Client: The target is a flavin reductase like domain-containing protein.

Target sequence: MGLFPTGVSIVTVGSGSSTFGVTVNAVTAISLEPMLVLISIANTGRIRPRIEAAGMFGLSVLTDRQLDLCLTFARSDRPEGVAAARMLGAVGAASGTVLVKNALMAMECRVHDRMTGGDHVLFLGEVVAIHNGDSDAKPLVFYRGQFTHIGPPI

Starting minibinder: SKKKKAEAAALMNVDGKLYGVEFELEEGAPAYAQVQLLANPKVTAEFLLADDKLYRVENGKPVEIDEETKKEYGGLLDHLALVMKMLMKALAN

Predicted complex (target, then binder):
Amino acid sequence: MGLFPTGVSIVTVGSGSSTFGVTVNAVTAISLEPMLVLISIANTGRIRPRIEAAGMFGLSVLTDRQLDLCLTFARSDRPEGVAAARMLGAVGAASGTVLVKNALMAMECRVHDRMTGGDHVLFLGEVVAIHNGDSDAKPLVFYRGQFTHIGPPI
Amino acid sequence: SKKKKAEAAALMNVDGKLYGVEFELEEGAPAYAQVQLLANPKVTAEFLLADDKLYRVENGKPVEIDEETKKEYGGLLDHLALVMKMLMKALAN
Repeated sequence: MGLFPTGVSIVTVGSGSSTFGVTVNAVTAISLEPMLVLISIANTGRIRPRIEAAGMFGLSVLTDRQLDLCLTFARSDRPEGVAAARMLGAVGAASGTVLVKNALMAMECRVHDRMTGGDHVLFLGEVVAIHNGDSDAKPLVFYRGQFTHIGPPI
Repeated sequence: SKKKKAEAAALMNVDGKLYGVEFELEEGAPAYAQVQLLANPKVTAEFLLADDKLYRVENGKPVEIDEETKKEYGGLLDHLALVMKMLMKALAN
């Protein structure tokens, strides 16, 4: 079973001057061997061809203290390159891909498969490295409702 | 004989509405998903994907997705079907 609920995440590719990042929804913690993640990228997104060329991507699940990063990387005019790398703040040692410093969980992923449908591409990534944040960190949630339960409705 | 099984979860944003989605997957069986609106957990639905076609589950049985469901969940449905297809592909490998 997966280790984390699905939350707001930033998908990243590259490093330094070639850094791109975008706030996305993701399916994480797929209970398979090897561990897989699934991300959804708009077909017209600038990050899509860069993920395809790199064959690698980073996936950082954000904490409730990282709303500013979430909002910044959701915008169409979001930072790129060195400015983005500085704001994101970390680099994965296994892949050299930029990651979010102090994320709830940051993963370095190798593209395993992809599927195009509608106006999106899904990338299935094999997790090759995991970087856990503080044990008491909490996931970023946009709404003030009840905590989400995996199971029957309340 | 034993068949591969997997579980997954997602948080999906559809026109500013956040849905929690739980997937149940088994080789040779339709992929199953339960969705719930986080702002109002009484808003919930179940779907399955069989032979590349998405159905709503009512009273434990698949039914054709009607126009009311398309209006209620429309932006979610195509994305959900695509995610379920990809998860089933991953399970088969």

Consultant: All structures and binding outcomes here are computed predictions, not measurements.

Client: In the first trial, do E22M and M86F make the binder less sticky?

Consultant: Yes, it is predicted to be less sticky. Binder Glu22 originally touches target Ile150, while helix residue Met86 nestles among target Leu38, Met115, Leu122 and Leu124. A rigid ring may fit poorly there, but the variant has no reliable pose to inspect. Neither mutation stays.

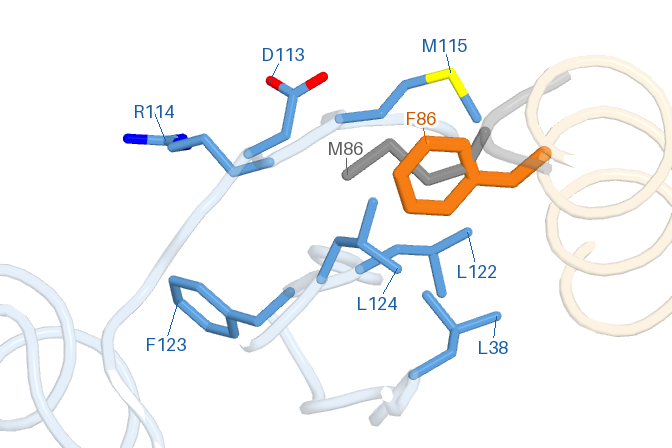
M86F beside target Leu38, Met115, Leu122 and Leu124, with the old side chain gray, the new one orange and target residues blue. Here and below, any dashes link polar atoms that lie close in one sampled model; the discussion ignores those that don't recur across predictions.

Client: Is binding enhanced by L18H and K89R?

Consultant: Yes, predicted binding is enhanced, so both stay. On the binder's second strand, His18 touches target Phe142, as leucine did. On the helix, Arg89 keeps lysine's salt bridge to target Asp113, adding a hydrogen bond to Arg114's backbone and packing against Met115. Arginine's broader hydrogen-bonding group may help, though the pose also shifts and neither mutation is tested alone.

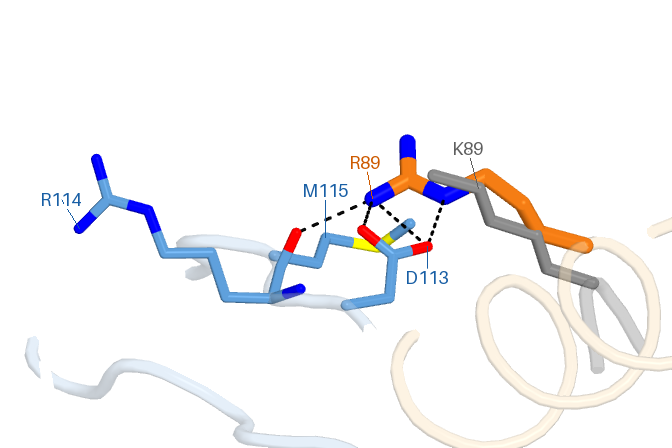
K89R beside target Asp113, Arg114 and Met115.

Client: What happens when the binder also carries L11W and L37E?

Consultant: Predicted binding improves greatly, making this the best design so far. On the binder's first strand, Leu11 only grazes the target. Trp11 covers target Thr6, Gly7, Val8, Asn25 and Ala26 and pairs backbones with Val27, while binder Asn13 gains a backbone bond to target Asn25. The broad ring plausibly steadies the strand pairing. Binder position 37 makes no lasting contact either way, but could contribute indirectly.

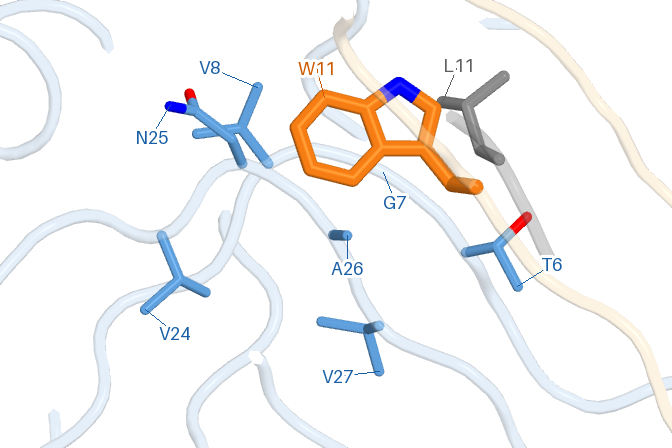
L11W beside target Thr6 to Val8 and Val24 to Val27.

Client: Would V14F and M88K hurt how it sticks?

Consultant: No, the prediction shows no real effect, and they are not kept. Binder positions 14, on the first strand, and 88, on the helix, hold no steady contact before or after, which may explain their tolerance.

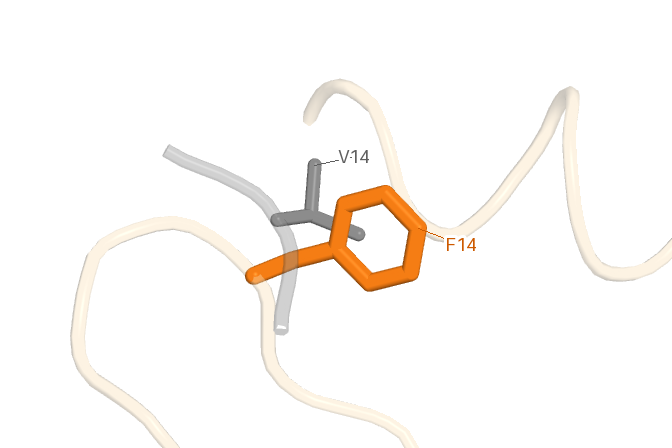
V14F, with no target residue close enough to draw.

Client: With F23M and Q34R, does it become less sticky?

Consultant: Yes, much less by prediction, so both are dropped. Binder Phe23, on the second strand, rests against target Thr28, which methionine only brushes. Binder Asn13 also loses target Asn25, so the ring may brace the neighbouring strand. Binder position 34 stays off the interface.

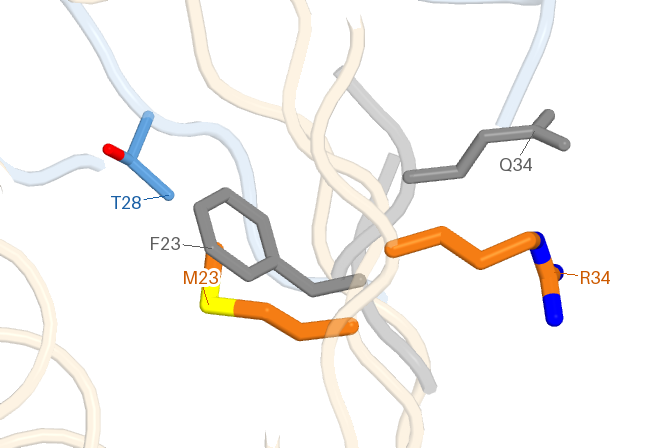
F23M and Q34R with target Thr28.

Client: Do A8L and N93Y enhance binding?

Consultant: No, predicted binding is greatly diminished, and neither stays. At the binder's end, Tyr93 adds packing against target His112 and Leu124 and a hydrogen bond to Asp113. But binder position 8 trades target Ile30 for Thr28, and binder Glu7 loses its bonds to target Ser31. Leucine's bulk may displace the strand.

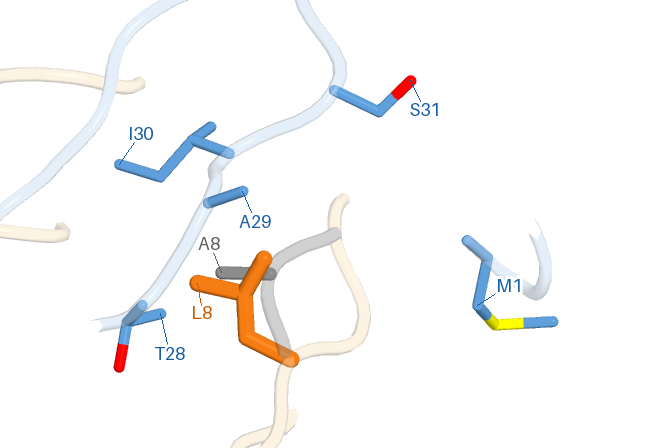
A8L beside target Thr28, Ala29, Ile30 and Ser31.

Client: What happens with H18W and V83L?

Consultant: Predicted binding deteriorates sharply, so both are discarded. Binder His18 normally meets target Val141 and Phe142, and helix residue Val83 meets target Leu38. Either larger replacement might crowd its site, but without a trustworthy pose the cause is unclear.

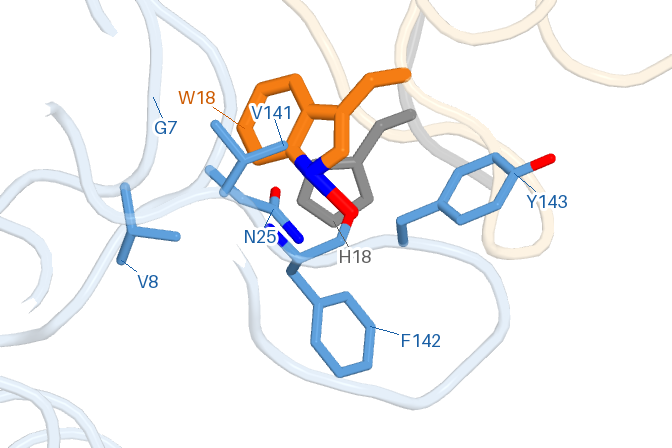
H18W near target Asn25, Val141, Phe142 and Tyr143.

Client: Would E7P and L38I in the binder hurt?

Consultant: Yes, they are predicted to hurt badly, and are left out. Binder Glu7 bonds through its backbone to target Ser31. Proline, which lacks an amide hydrogen and suits strands poorly, loses those bonds, and binder Trp11 sheds packing as the pose shifts. Binder loop position 38 has no steady contact, so proline is the likelier cause.

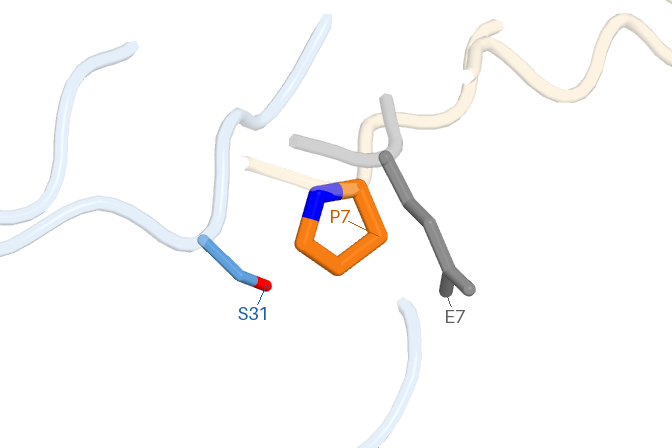
E7P beside target Ser31.

Client: Do W11L and H18L make it less sticky?

Consultant: Yes, far less in the prediction, so binder Trp11 and His18 remain. Of tryptophan's broad patch, Leu11 keeps only target Thr6, and Leu18 merely skims target Val141 and Phe142. Binder Asn13 also loses its backbone bond to target Asn25, consistent with tryptophan anchoring the strand.

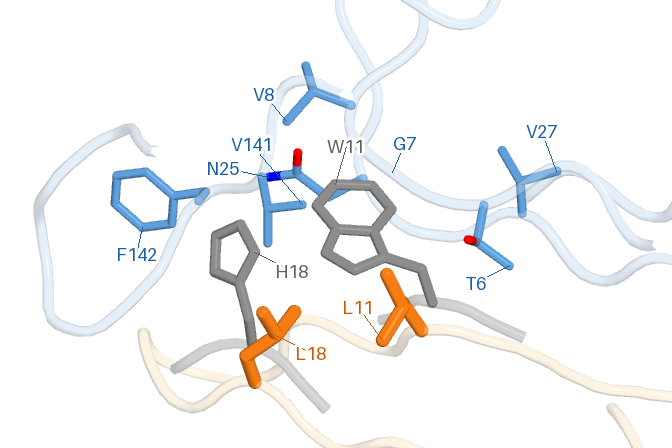
W11L and H18L with target Thr6 to Val8, Asn25, Val27, Val141 and Phe142.

Client: Is binding enhanced by N13D and A90S?

Consultant: No, it is expected to be much diminished, and neither is kept. Binder Asn13 hydrogen-bonds and packs with target Asn25, which aspartate hardly reaches. On the helix, Ser90 loosens alanine's contact with target Leu124. Swapping an amide for a charge, or placing a hydroxyl beside leucine, could each be costly.

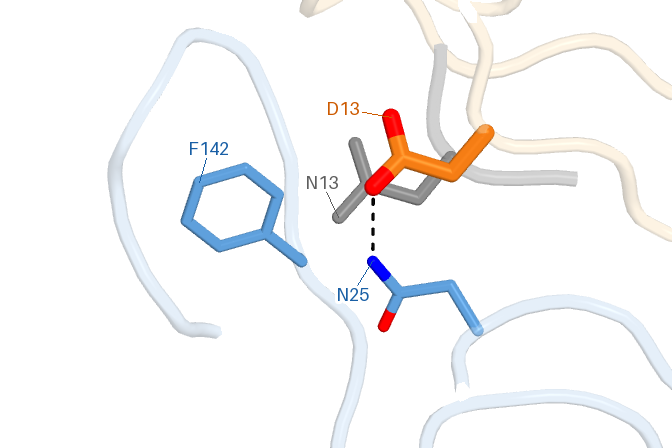
N13D beside target Asn25 and Phe142.

Client: What happens to binding with L87R and A90I?

Consultant: It deteriorates steeply in the prediction, with no dependable pose, so both go. Binder helix residue Leu87 normally lies against target Thr28 and Ile30, and Ala90 against target Leu124. This largely nonpolar surface may reject the charge, the added bulk, or both.

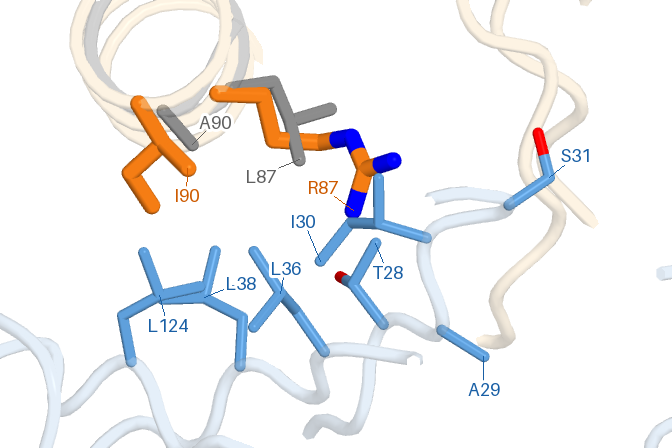
L87R and A90I laid onto the earlier design's pose, near target Thr28, Ile30, Leu36, Leu38 and Leu124.

Client: Would L82F and R89H hurt its grip?

Consultant: Yes, a large loss is predicted, and neither stays. Binder Leu82 fits against target Met115, Gly117 and Leu122, where phenylalanine may be too wide. Histidine, shorter and mostly neutral, probably cannot replace binder Arg89's salt bridge to target Asp113. No reliable pose emerges to check either idea.

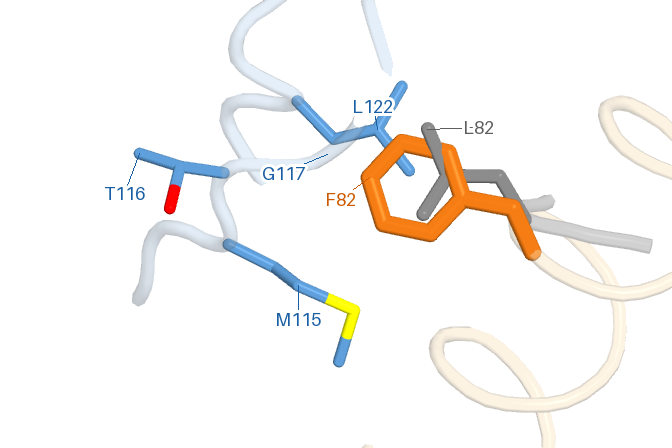
L82F beside target Met115, Thr116, Gly117 and Leu122.

Client: With E7Q and A8V, is the binder less sticky?

Consultant: Yes, it is modelled as much less sticky, so both are dropped. Binder Val8 still touches target Ile30, but binder Gln7 and Ala9 lose the backbone bonds to target Ser31 and Ala29. As with leucine, extra bulk at position 8 may disturb the pairing, though the lost charge could also matter.

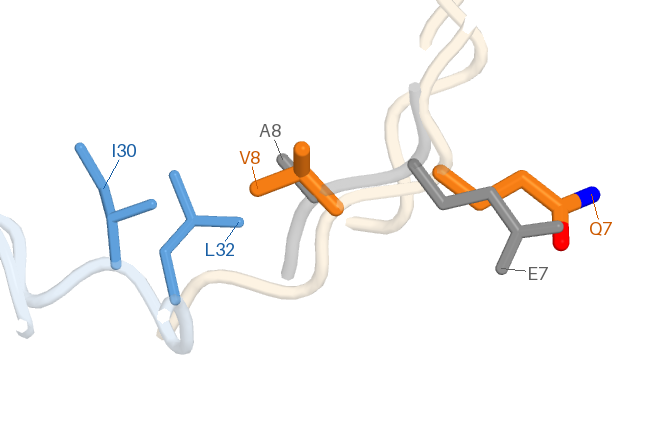
E7Q and A8V near target Ile30 and Leu32, with the old binder laid onto the new pose.

Client: Do F23W and L38N enhance binding?

Consultant: No, computed binding is greatly diminished, and neither is retained. Binder Trp23 keeps the contact with target Thr28, yet binder Trp11 and Asn13 lose their backbone bonds to the target. The larger ring may nudge their strand aside. Binder position 38 again makes no lasting contact.

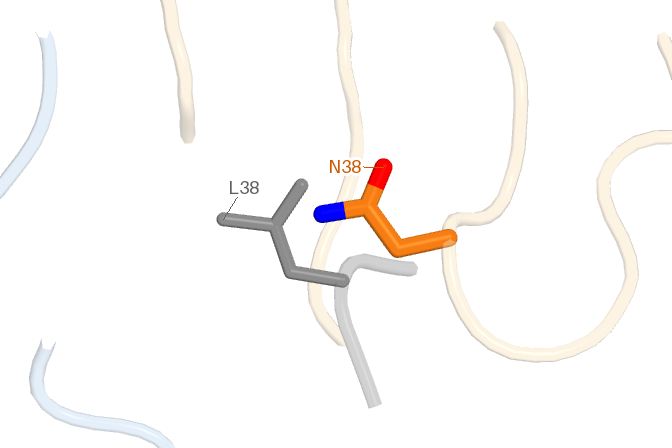
L38N, with no target residue close enough to draw.

Client: What happens with N13L and L82V?

Consultant: Predicted binding deteriorates severely, so both are discarded. Leucine lacks the polar amide that binder Asn13 offers target Asn25, and the shorter binder Val82 may not reach target Met115 and Leu122. With the pose uncertain, both remain inferences.

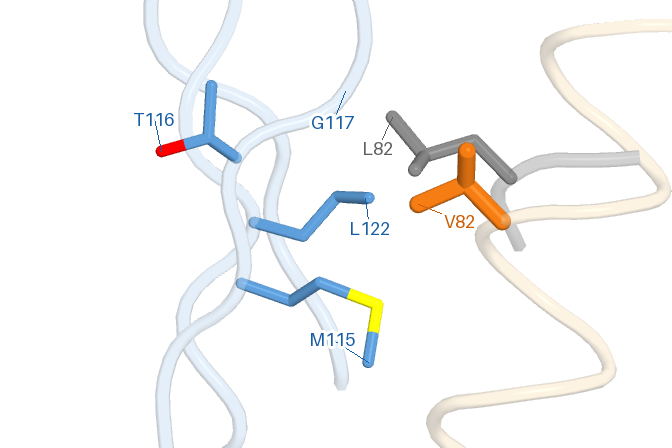
L82V beside target Met115, Thr116, Gly117 and Leu122.

Client: Would G20A and M88K hurt how it sticks?

Consultant: No, they are actually predicted to help, and join the best design so far. Neither binder position steadily touches the target, so contacts don't explain the gain. Alanine may stiffen the second strand, and M88K made no real difference alongside V14F, but no trial isolates G20A.

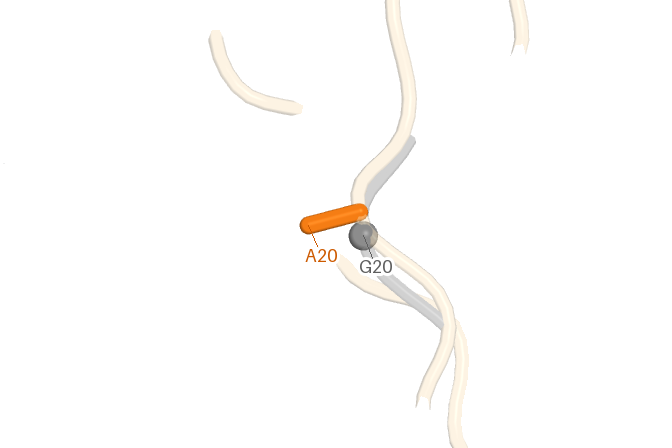
G20A, with no target residue close enough to draw.

Client: Do E7K and W11L leave it less sticky?

Consultant: Yes, far less by prediction, and neither stays. Binder Leu11 only grazes tryptophan's patch and loses the backbone bond to target Val27. Binder Lys7 keeps a hydrogen bond to target Ser31, but backbone pairing there and at target Ala29 disappears. Again, the strand seems to loosen without tryptophan, though the charge reversal may contribute.

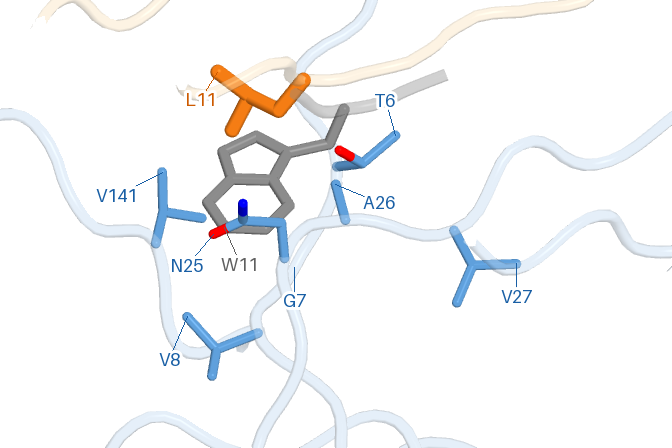
W11L beside target Thr6 to Val8 and Asn25 to Val27.

Client: Is binding enhanced by A10E and K85R?

Consultant: No, it is predicted to be much diminished, so both are dropped. Binder Glu10 adds a hydrogen bond to target Thr28, but neighbouring Trp11 on the binder loses some packing and its bond to target Val27. On the helix, Arg85 gives up lysine's contact with target Met115. The new bond apparently cannot repay those losses.

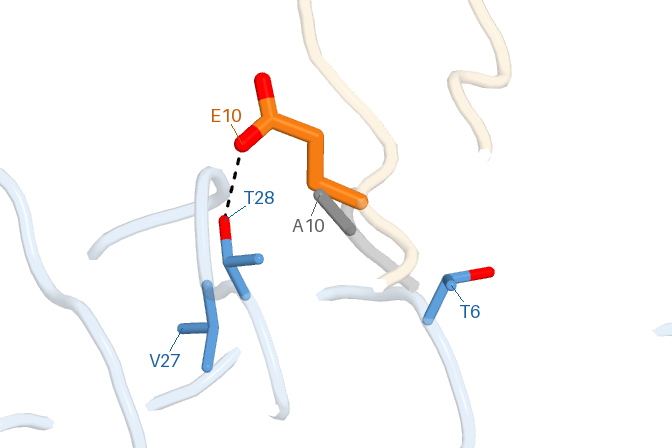
A10E beside target Thr6, Val27 and Thr28.

Client: Which design is best overall?

Consultant: The one carrying L11W, L18H, G20A, L37E, M88K and K89R. It has a confidently modelled interface and is predicted to bind far better than the start.

Final sequence: SKKKKAEAAAWMNVDGKHYAVEFELEEGAPAYAQVQELANPKVTAEFLLADDKLYRVENGKPVEIDEETKKEYGGLLDHLALVMKMLKRALAN

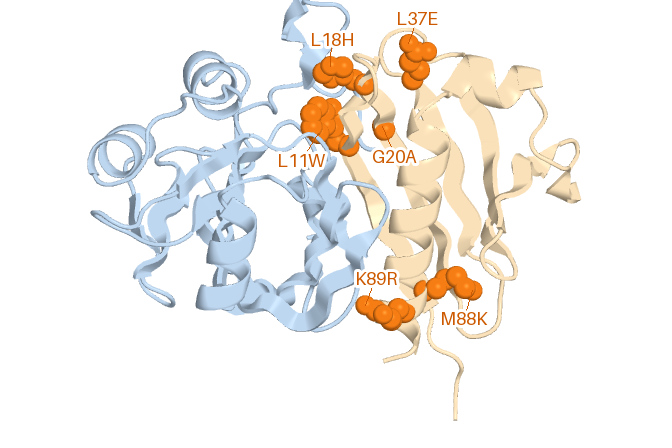
The final complex, with the target pale blue, the binder pale orange and side chains that differ from the start as orange spheres.

Client: What does this target want from a binder?

Consultant: The predictions favor a binder strand, running from Glu7 to Asn13, paired backbone to backbone with target Ser31, Ala29, Val27 and Asn25. They prefer small alanines at binder positions 8 and 10, a broad tryptophan at 11 and a neutral amide at 13, with His18, Ala20 and Phe23 on the next strand.

They also favor a helix laying aliphatic Leu82, Val83 and Leu87 and flexible Met86 across the target's nonpolar Ile30, Leu38, Met115 and Leu122, with binder Arg89 reaching target Asp113.

They disfavor proline or extra bulk at the start of the pairing strand, a smaller residue at binder position 11, and resized or newly charged residues on the helix's nonpolar face. Since the mutations come in pairs, each single-position preference remains an inference.